Engineer: The target is an HTH domain-containing protein from Enterococcus, possibly just one domain of it: MNQRQQSLIYQLSENNNYITTKKLAEHFHVSERTIHSDLNTIETWLRDKHLPLMFERKKGTGILLNGLPHEREQLKRALNEETQTEMDKKQLRQLLIFHLLVAKDGFSLEELSEKLYVGKRTIRKELTELQSFFEYHHLQLVSKTKLGTFLKGDEQEKKTVAC

The starting binder is a nanobody: QVQLVETGGGLVQTGGSLRLSCKASGRLFIIIAIGWFRQAPGKERDFVAKIDWVSGATTYADSVKGRFTISRDNASNMVYLLMNNLKPEDTAVYYCAAAKSIFYEPGNPGSYNYWGQGTQVTVSS

In silico complex, binder last:
């Protein structure tokens, strides 16, 4: 599925009311014919994933995705697996550097995990790899139990890594 | 489930230009649109511009039309706000925000679900 099709099925899964193909076409800046073709591709994907959700198409009323609440959750999990749900290494490094630079009191691994939607083990691994980067800029990455992780060093060096 | 990080703020003279960046990460398939908002001290958050995530369609506040340009780089998941001909009244903290509902209202900050921490833009006389 392409990005439009992923967005389309997600929007239908979040909506408990009919949405017209005209409104969907207007939002995505495509023809209604393209929306119908997208729905056919999505139906194939639903069958391939063994998801028991089905489109209901009512003339003059629009499109509804029929499914039980737990089936809608299964769909959302399958969408996460179909898409890259984890941040790539470059994005994660950039966000870790940003949060460490703007934090006044540091962050626990739990706080970073919740903010970045990444497991604590992955964050710990990336922070360990970032130590040499910070040391190159004369900064020290410090982790203390209960206080969390923070950058120690000269404020001018912190400004240098922010650029 | 979506993280937004703004960069590119700073101090600039009247008539100058600045480009803000918004890096989006996480479950990006839930995003319908990215918007820029700004908040001057003691004021409410005001709409600046939005871009539809998939289609790239744009809308601007009247106060910035012709001066500001919102764009997206699909490869990097970056959204940019190019601000030209800056004026002192453009001084504010600028926020990027993401809406997840097709029924969101572009100009209403309350209809956006995810927010960055903001970046300061200061335009001197």
């Amino acid at each position: 599925m392409n990005q439009r099709q992923q967005s389309l099925i997600y929007q239908l899964s979040e909506n408990n009311n009919y949405i017209t193909t005209k409104k969907l076409a207007e939002h995505f800046h495509v023809s209604e014919r393209t929306i119908h073709s997208d729905l056919n591709t999505i139906e194939t994907w639903l069958r391939d994933k063994h998801l028991p959700l089905m489109f209901e198409r009512k003339k003059g009323t629009g499109i509804l995705l029929n499914g039980l609440p737990h089936e809608r959750e299964q769909l959302k999990r399958a969408l996460n697996e179909e898409t890259q749900t984890e941040m790539d290494k470059k994005q994660l490094r950039q966000l870790l550097i940003f949060h460490l630079l703007v934090a006044k009191d540091g962050f626990s691994l739990e706080e970073l995990s919740e903010k970045l939607y990444v497991g604590k083990r992955t964050i710990r691994k990336e922070l360990t790899e970032l130590q040499s980067f910070f040391e190159y800029h004369h900064l020290q990455l410090v982790s203390k139990t209960k206080l969390g992780t923070f950058l120690k060093g000269d404020e001018q060096e912190k400004k240098t890594v922010a650029c | 489930q979506v993280q937004l990080v703004e960069t590119g703020g700073g101090l600039v003279q009247t008539g100058g230009s600045l480009r803000l960046s918004c890096k989006a990460s996480g479950r990006l398939f839930i995003i319908i649109a990215i918007g820029w908002f700004r908040q001057a001290p003691g004021k409410e958050r005001d709409f600046v511009a939005k871009i539809d995530w998939v289609s790239g369609a744009t809308t601007y506040a009247d106060s910035v039309k012709g001066r500001f340009t919102i764009s997206r780089d699909n490869a990097s998941n970056m959204v940019y706000l190019l601000m030209n001909n800056l004026k002192p009244e453009d001084t504010a903290v600028y926020y990027c925000a993401a809406a997840k509902s097709i029924f969101y209202e572009p100009g209403n900050p309350g209809s956006y679900n995810y927010w960055g921490q903001g970046t300061q833009v200061t335009v001197s006389s």

Both chains are numbered sequentially, without an antibody scheme. Where do they meet?

Analyst: All structures and binding effects here are computed predictions, not measurements. The site is mostly helical. In the binder's CDR1, R27 hydrogen-bonds to target N80, F29 nestles among Y10, L79, N80 and T83, I30 leans on Y10, and I32 meets Q11 and H27. CDR2 covers target Q3, R4, F28 and H29. In CDR3, K100 and I102 make backbone hydrogen bonds with target Q11, while I102 and F103 lie along target I19, K23, L24 and H27.

Engineer: Weaker or stronger in the predictions: the binder with I30F?

Analyst: Weaker, so the starting design remains the incumbent, the best so far. I30 in CDR1 rests against target Y10, and with phenylalanine there the binder cannot be placed reliably. Aromatic rings can stack, but this spot may lack room for another.

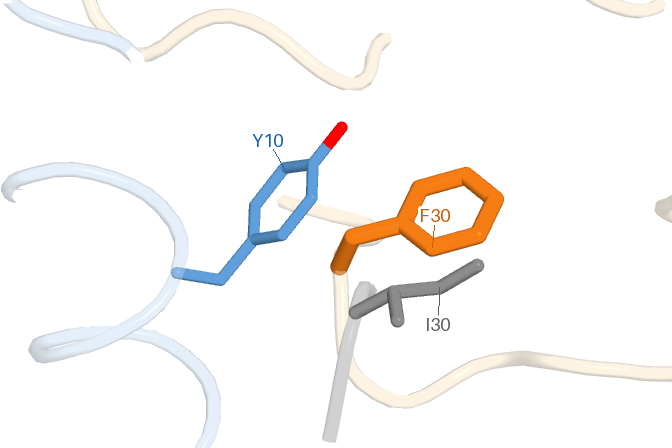
Binder mutation I30F beside target Y10, with the old side chain gray, the new one orange and the target blue. These views use one predicted model apiece and draw its polar contacts as dashes; the text goes by what most predictions agree on, which may be fewer bonds.

Engineer: Is predicted binding gained or reduced with I32F?

Analyst: Gained, by a wide margin, and this becomes the incumbent. The CDR1 isoleucine touches target Q11 and H27, whereas phenylalanine lies against H27 and F28. A broad ring plausibly suits those aromatic neighbors better. Contacts also appear elsewhere: binder Q3 meets target L95, binder K23 forms a salt bridge with target D88, and binder S25 hydrogen-bonds to target Q91.

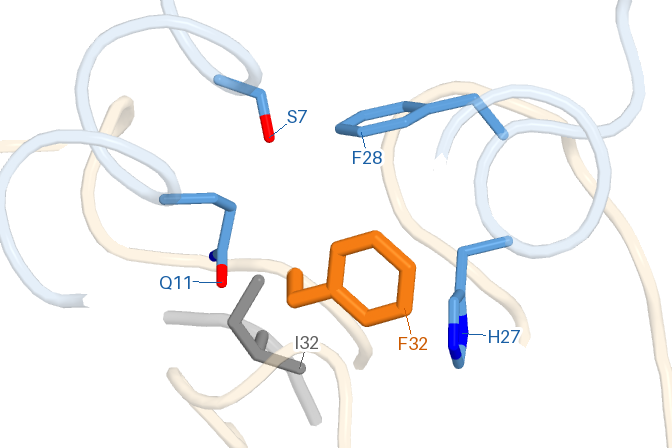
Mutation I32F with target S7, Q11, H27 and F28.

Engineer: Is F29M+I30L expected to harm or help the complex?

Analyst: Harm it greatly, so neither is kept. In the incumbent, both CDR1 residues press on target Y10, and F29 also reaches target L79 and N80. The variant has no dependable docking arrangement. Both replacements are hydrophobic, which suggests that shape matters too, though their effects cannot be separated.

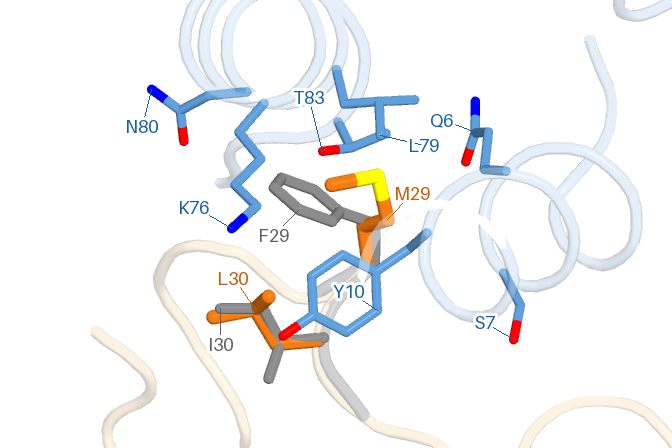
F29M+I30L laid onto the earlier design's pose, near target Y10, L79, N80 and T83.

Engineer: Does S55Q make modelled binding weaker or stronger?

Analyst: Weaker, and serine stays. S55 in CDR2 contacts target H29, and the longer glutamine reaches F28 as well. Elsewhere, binder V5 picks up target F98, while binder Q3, K23 and S25 lose their partners. Accommodating the extra length may shift the binder, but the contacts alone do not settle the cause.

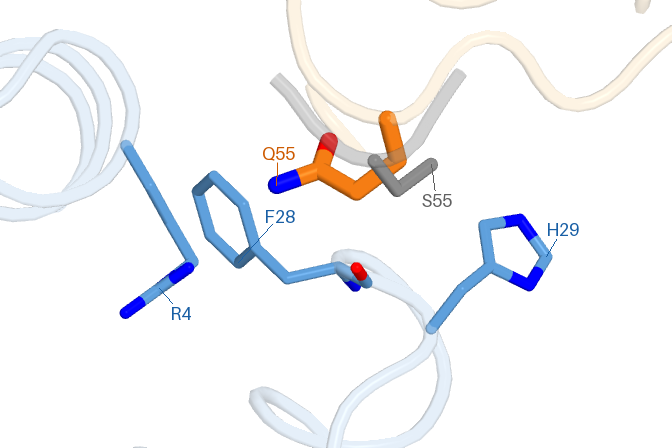
Mutation S55Q with target R4, F28 and H29.

Engineer: With I31R, is computed binding gained or reduced?

Analyst: Sharply reduced, and the incumbent stands. I31 in CDR1 only grazes target S7, yet the arginine variant has no convincing bound position. So small a contact hardly explains the loss. Perhaps isoleucine supports the loop's shape in a way that a long, charged side chain cannot.

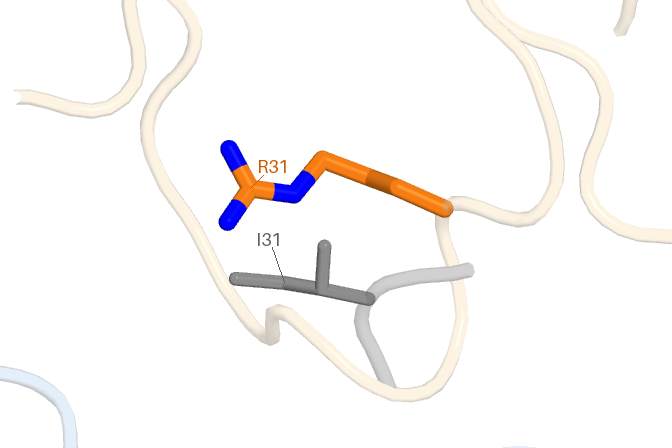
Mutation I31R, with no target residue close enough to be drawn.

Engineer: Is L28F predicted to be harmful or helpful?

Analyst: Neither; it is roughly neutral, and leucine is retained. L28 in CDR1 rests on target T85, while phenylalanine finds no lasting partner. The hydrogen bond from binder S25 to target Q91 also disappears. Those contacts apparently contribute little.

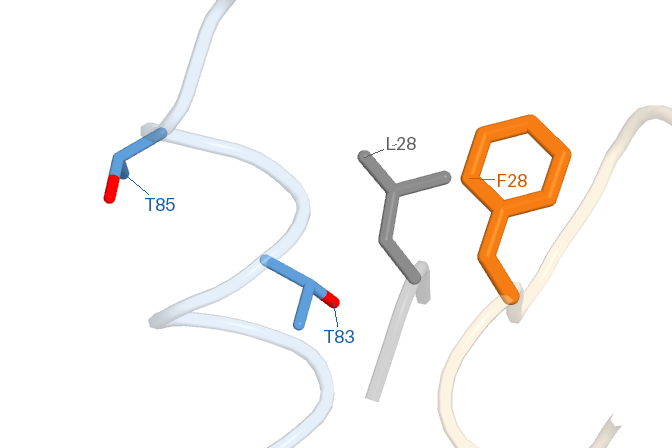
Mutation L28F with target T83 and T85.

Engineer: Weaker or stronger, as modelled: the binder with F29K+F32L?

Analyst: Much weaker, so both phenylalanines stay. In the incumbent's CDR1, F29 sits among target Y10, L79 and N80, and F32 against target H27 and F28. With the pair replaced, the binder's placement is uncertain. Lysine brings charge to a largely nonpolar patch, and leucine gives up an aromatic face. Either or both could be responsible.

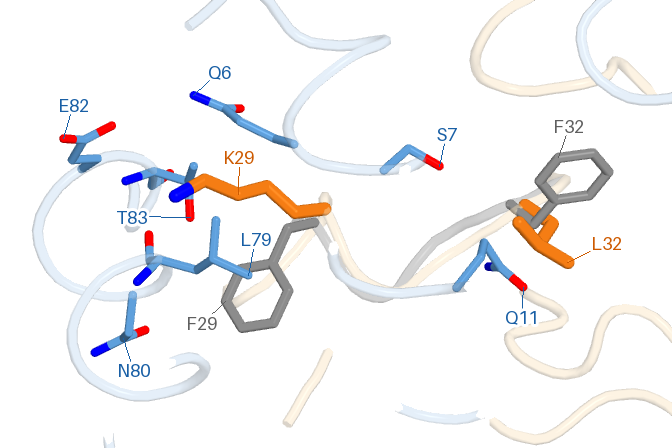
F29K+F32L laid onto the earlier design's pose, near target Q11, L79, N80 and T83.

Engineer: Is binding expected to be gained or reduced with G26Q+S55R?

Analyst: Greatly reduced, and the pair is dropped. G26 in CDR1 brushes target Q84 and T85, and S55 in CDR2 touches target H29. No trustworthy complex emerges for the variant. Glycine may permit a backbone turn that glutamine resists, or arginine may be too long at 55, which would fit the S55Q result. This trial cannot distinguish them.

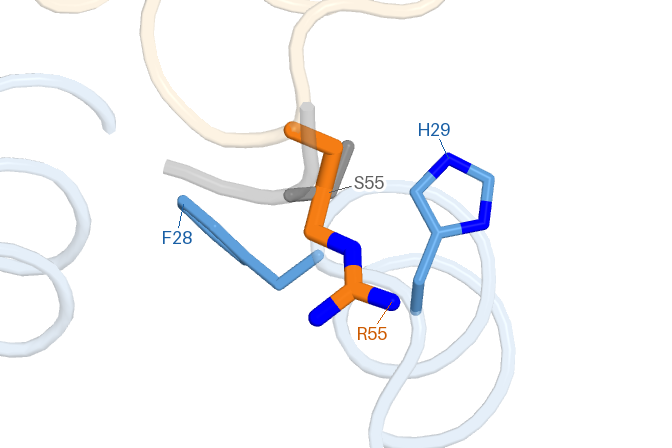
The S55R mutation of this pair, with target F28 and H29.

Engineer: Is F29L+F103V harmful or helpful to the modelled complex?

Analyst: Very harmful, leaving the incumbent in place. F29 in CDR1 fills the patch by target Y10, L79 and N80, while F103 in CDR3 now leans on target H27. The variant yields no reliable pose. Smaller aliphatic side chains probably cover those surfaces less well. Every trial replacing F29 so far fares badly, but each includes a second mutation.

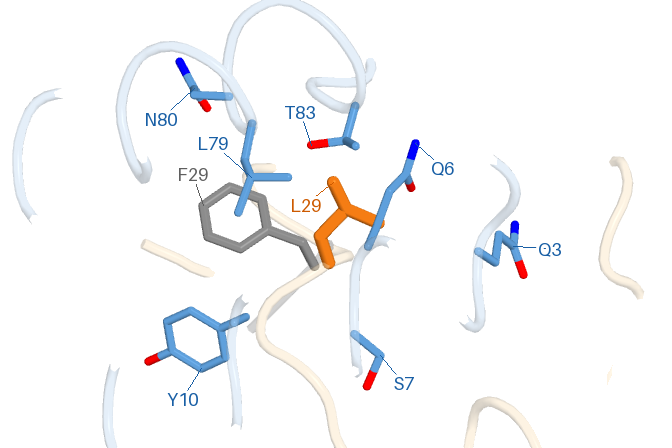
F29L, with the variant laid onto the earlier design's pose, near target Y10, L79, N80 and T83.

Engineer: Is predicted binding weaker or stronger with R27L?

Analyst: Stronger, and R27L joins I32F in the incumbent. Going into this trial, the CDR1 arginine touches target N80 without its original hydrogen bond. Leucine keeps that contact and adds target Y117, whose ring may favor a compact, nonpolar neighbor. Binder Q3, K23 and S25 lose their contacts despite the improvement, so those seem dispensable, salt bridge included.

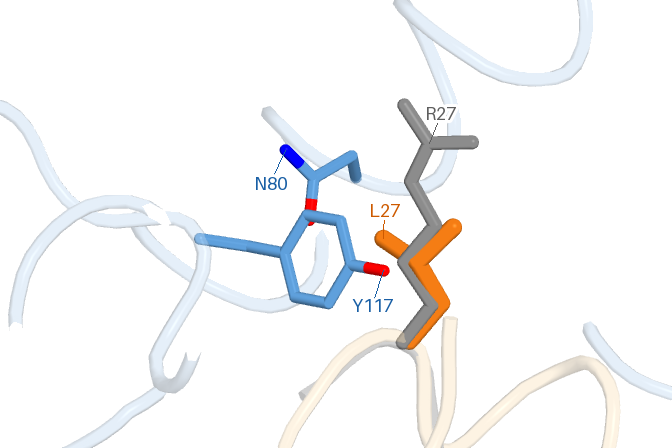
R27L with target N80 and Y117, the old binder laid onto the new pose.

Engineer: Does S55G+K100G bring a gain or a reduction in computed binding?

Analyst: A large reduction, so neither carries forward. In CDR2, glycine gives up serine's steady contact with target H29, although binder D52 gains a hydrogen bond to that histidine. In CDR3, position 100 keeps its backbone hydrogen bond with target Q11. The cost may lie in lost packing or in loops made more flexible by glycine, and it cannot be assigned to one mutation.

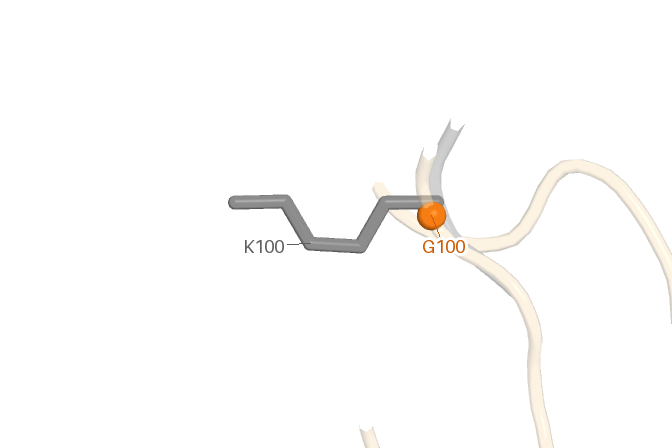
K100G, with the old binder laid onto the new pose and no target residue near enough to draw.

Engineer: Harmful or helpful in the predictions: K100T+I102F?

Analyst: Helpful, and both CDR3 mutations enter the incumbent. The backbone hydrogen bonds persist, from position 100 to target Q11 and from 102 to target Q11 and H27. I102 already lies against target Q11, H27 and F28, and phenylalanine extends that reach to I19 and L24. Binder F103 also regains contact with target H27. Fuller coverage of this hydrophobic patch is a plausible explanation, though threonine may contribute too.

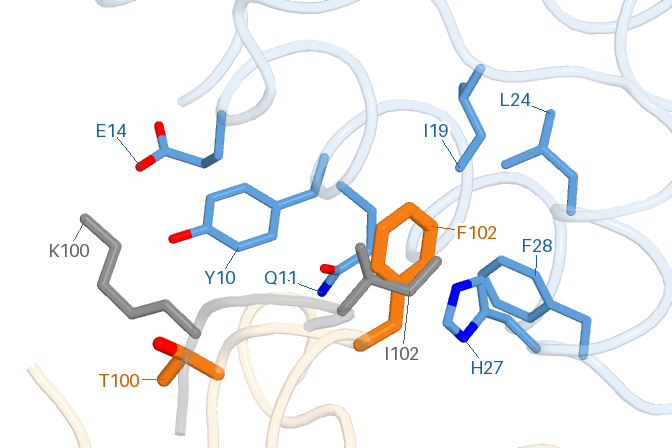
K100T+I102F with target residues including Q11, I19, L24, H27 and F28.

Engineer: Weaker or stronger: the binder with T100V?

Analyst: Predicted weaker, so threonine stays. This CDR3 position makes its backbone hydrogen bond with target Q11 either way, leaving the difference unexplained by contacts. Valine is similar in size but has a methyl in place of threonine's hydroxyl, so that polar group may suit the loop or its exposure to water.

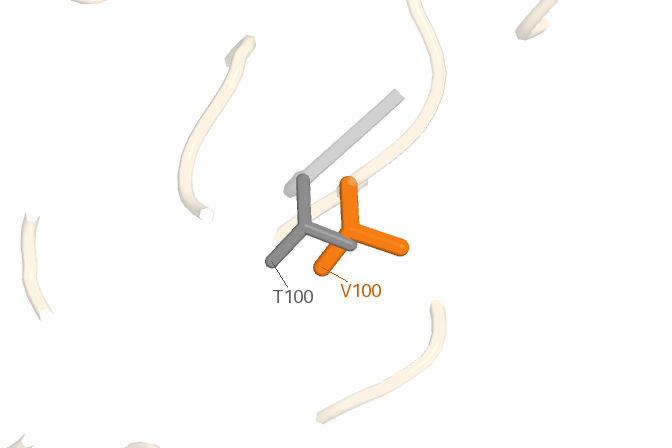
Mutation T100V, with no target residue within drawing distance.

Engineer: Is modelled binding gained or reduced with F102V?

Analyst: Reduced, and the incumbent holds. Valine preserves this CDR3 position's backbone hydrogen bonds and packing with target Q11 and H27, but falls short of I19, L24 and F28. Binder F103 also comes away from target H27. As a single mutation, it supports the inference that the large ring adds something beyond the backbone bonds.

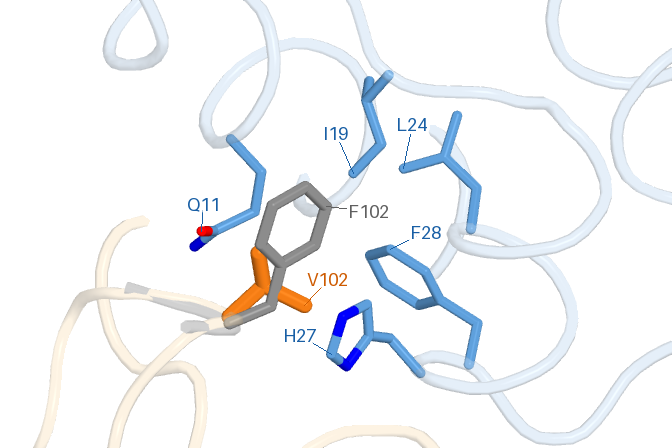
Mutation F102V with target Q11, I19, L24, H27 and F28.

Engineer: Is F32V+D52E expected to be harmful or helpful?

Analyst: Severely harmful, and both are discarded. F32 in CDR1 lies against target H27 and F28, while D52 in CDR2 only skims target H27 and H29. The variant cannot be docked with confidence. Losing the ring is a likely factor, given the benefit of I32F, but the longer glutamate could also interfere.

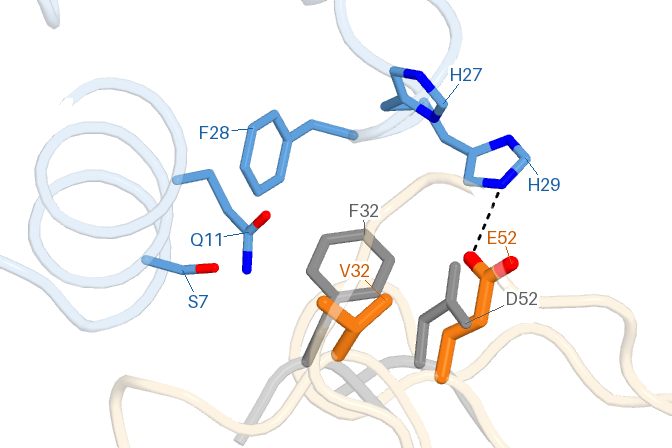
F32V+D52E with target S7, Q11, H27, F28 and H29.

Engineer: Which design comes out best overall?

Analyst: The one carrying R27L+I32F+K100T+I102F. It is predicted to bind far better than the start, and its interface is modelled with confidence.

Its sequence is: QVQLVETGGGLVQTGGSLRLSCKASGLLFIIFAIGWFRQAPGKERDFVAKIDWVSGATTYADSVKGRFTISRDNASNMVYLLMNNLKPEDTAVYYCAAATSFFYEPGNPGSYNYWGQGTQVTVSS

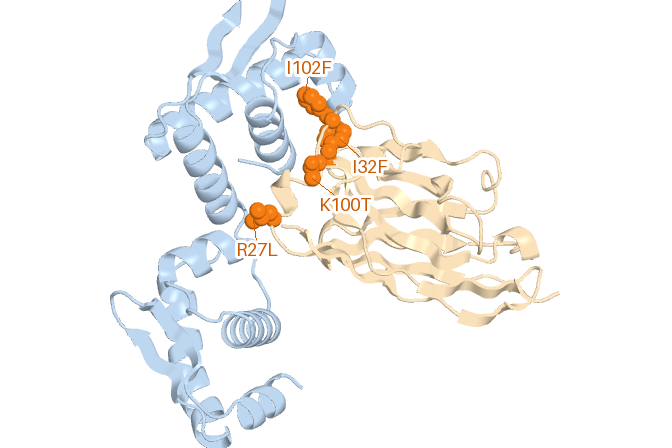
The whole final complex, with the target pale blue, the binder pale orange and the side chains that differ from the start as orange spheres.

Engineer: What does this target want from a binder?

Analyst: The predictions favor aromatic rings at binder positions 32 and 102, both against target H27 and F28, with F102 extending to I19 and L24. On the neighboring patch they favor a hydrophobic CDR1: L27 against target N80 and Y117, I30 against Y10, and F29 among Y10, K76, L79, N80 and T83, although the trial evidence for F29 comes only from paired mutations. CDR3 holds target Q11 and H27 through backbone hydrogen bonds, with threonine preferred to valine at 100. In CDR2, a small serine at 55 suits target H29.

They disfavor phenylalanine at binder position 30, arginine at 31, glutamine at 55 and valine at 102, as well as paired mutations that remove the ring at 29 or 32 or put glycine at both 55 and 100. Added bulk appears useful where a ring can lie against the surface around target H27 and F28, while elsewhere it tends to be neutral or costly.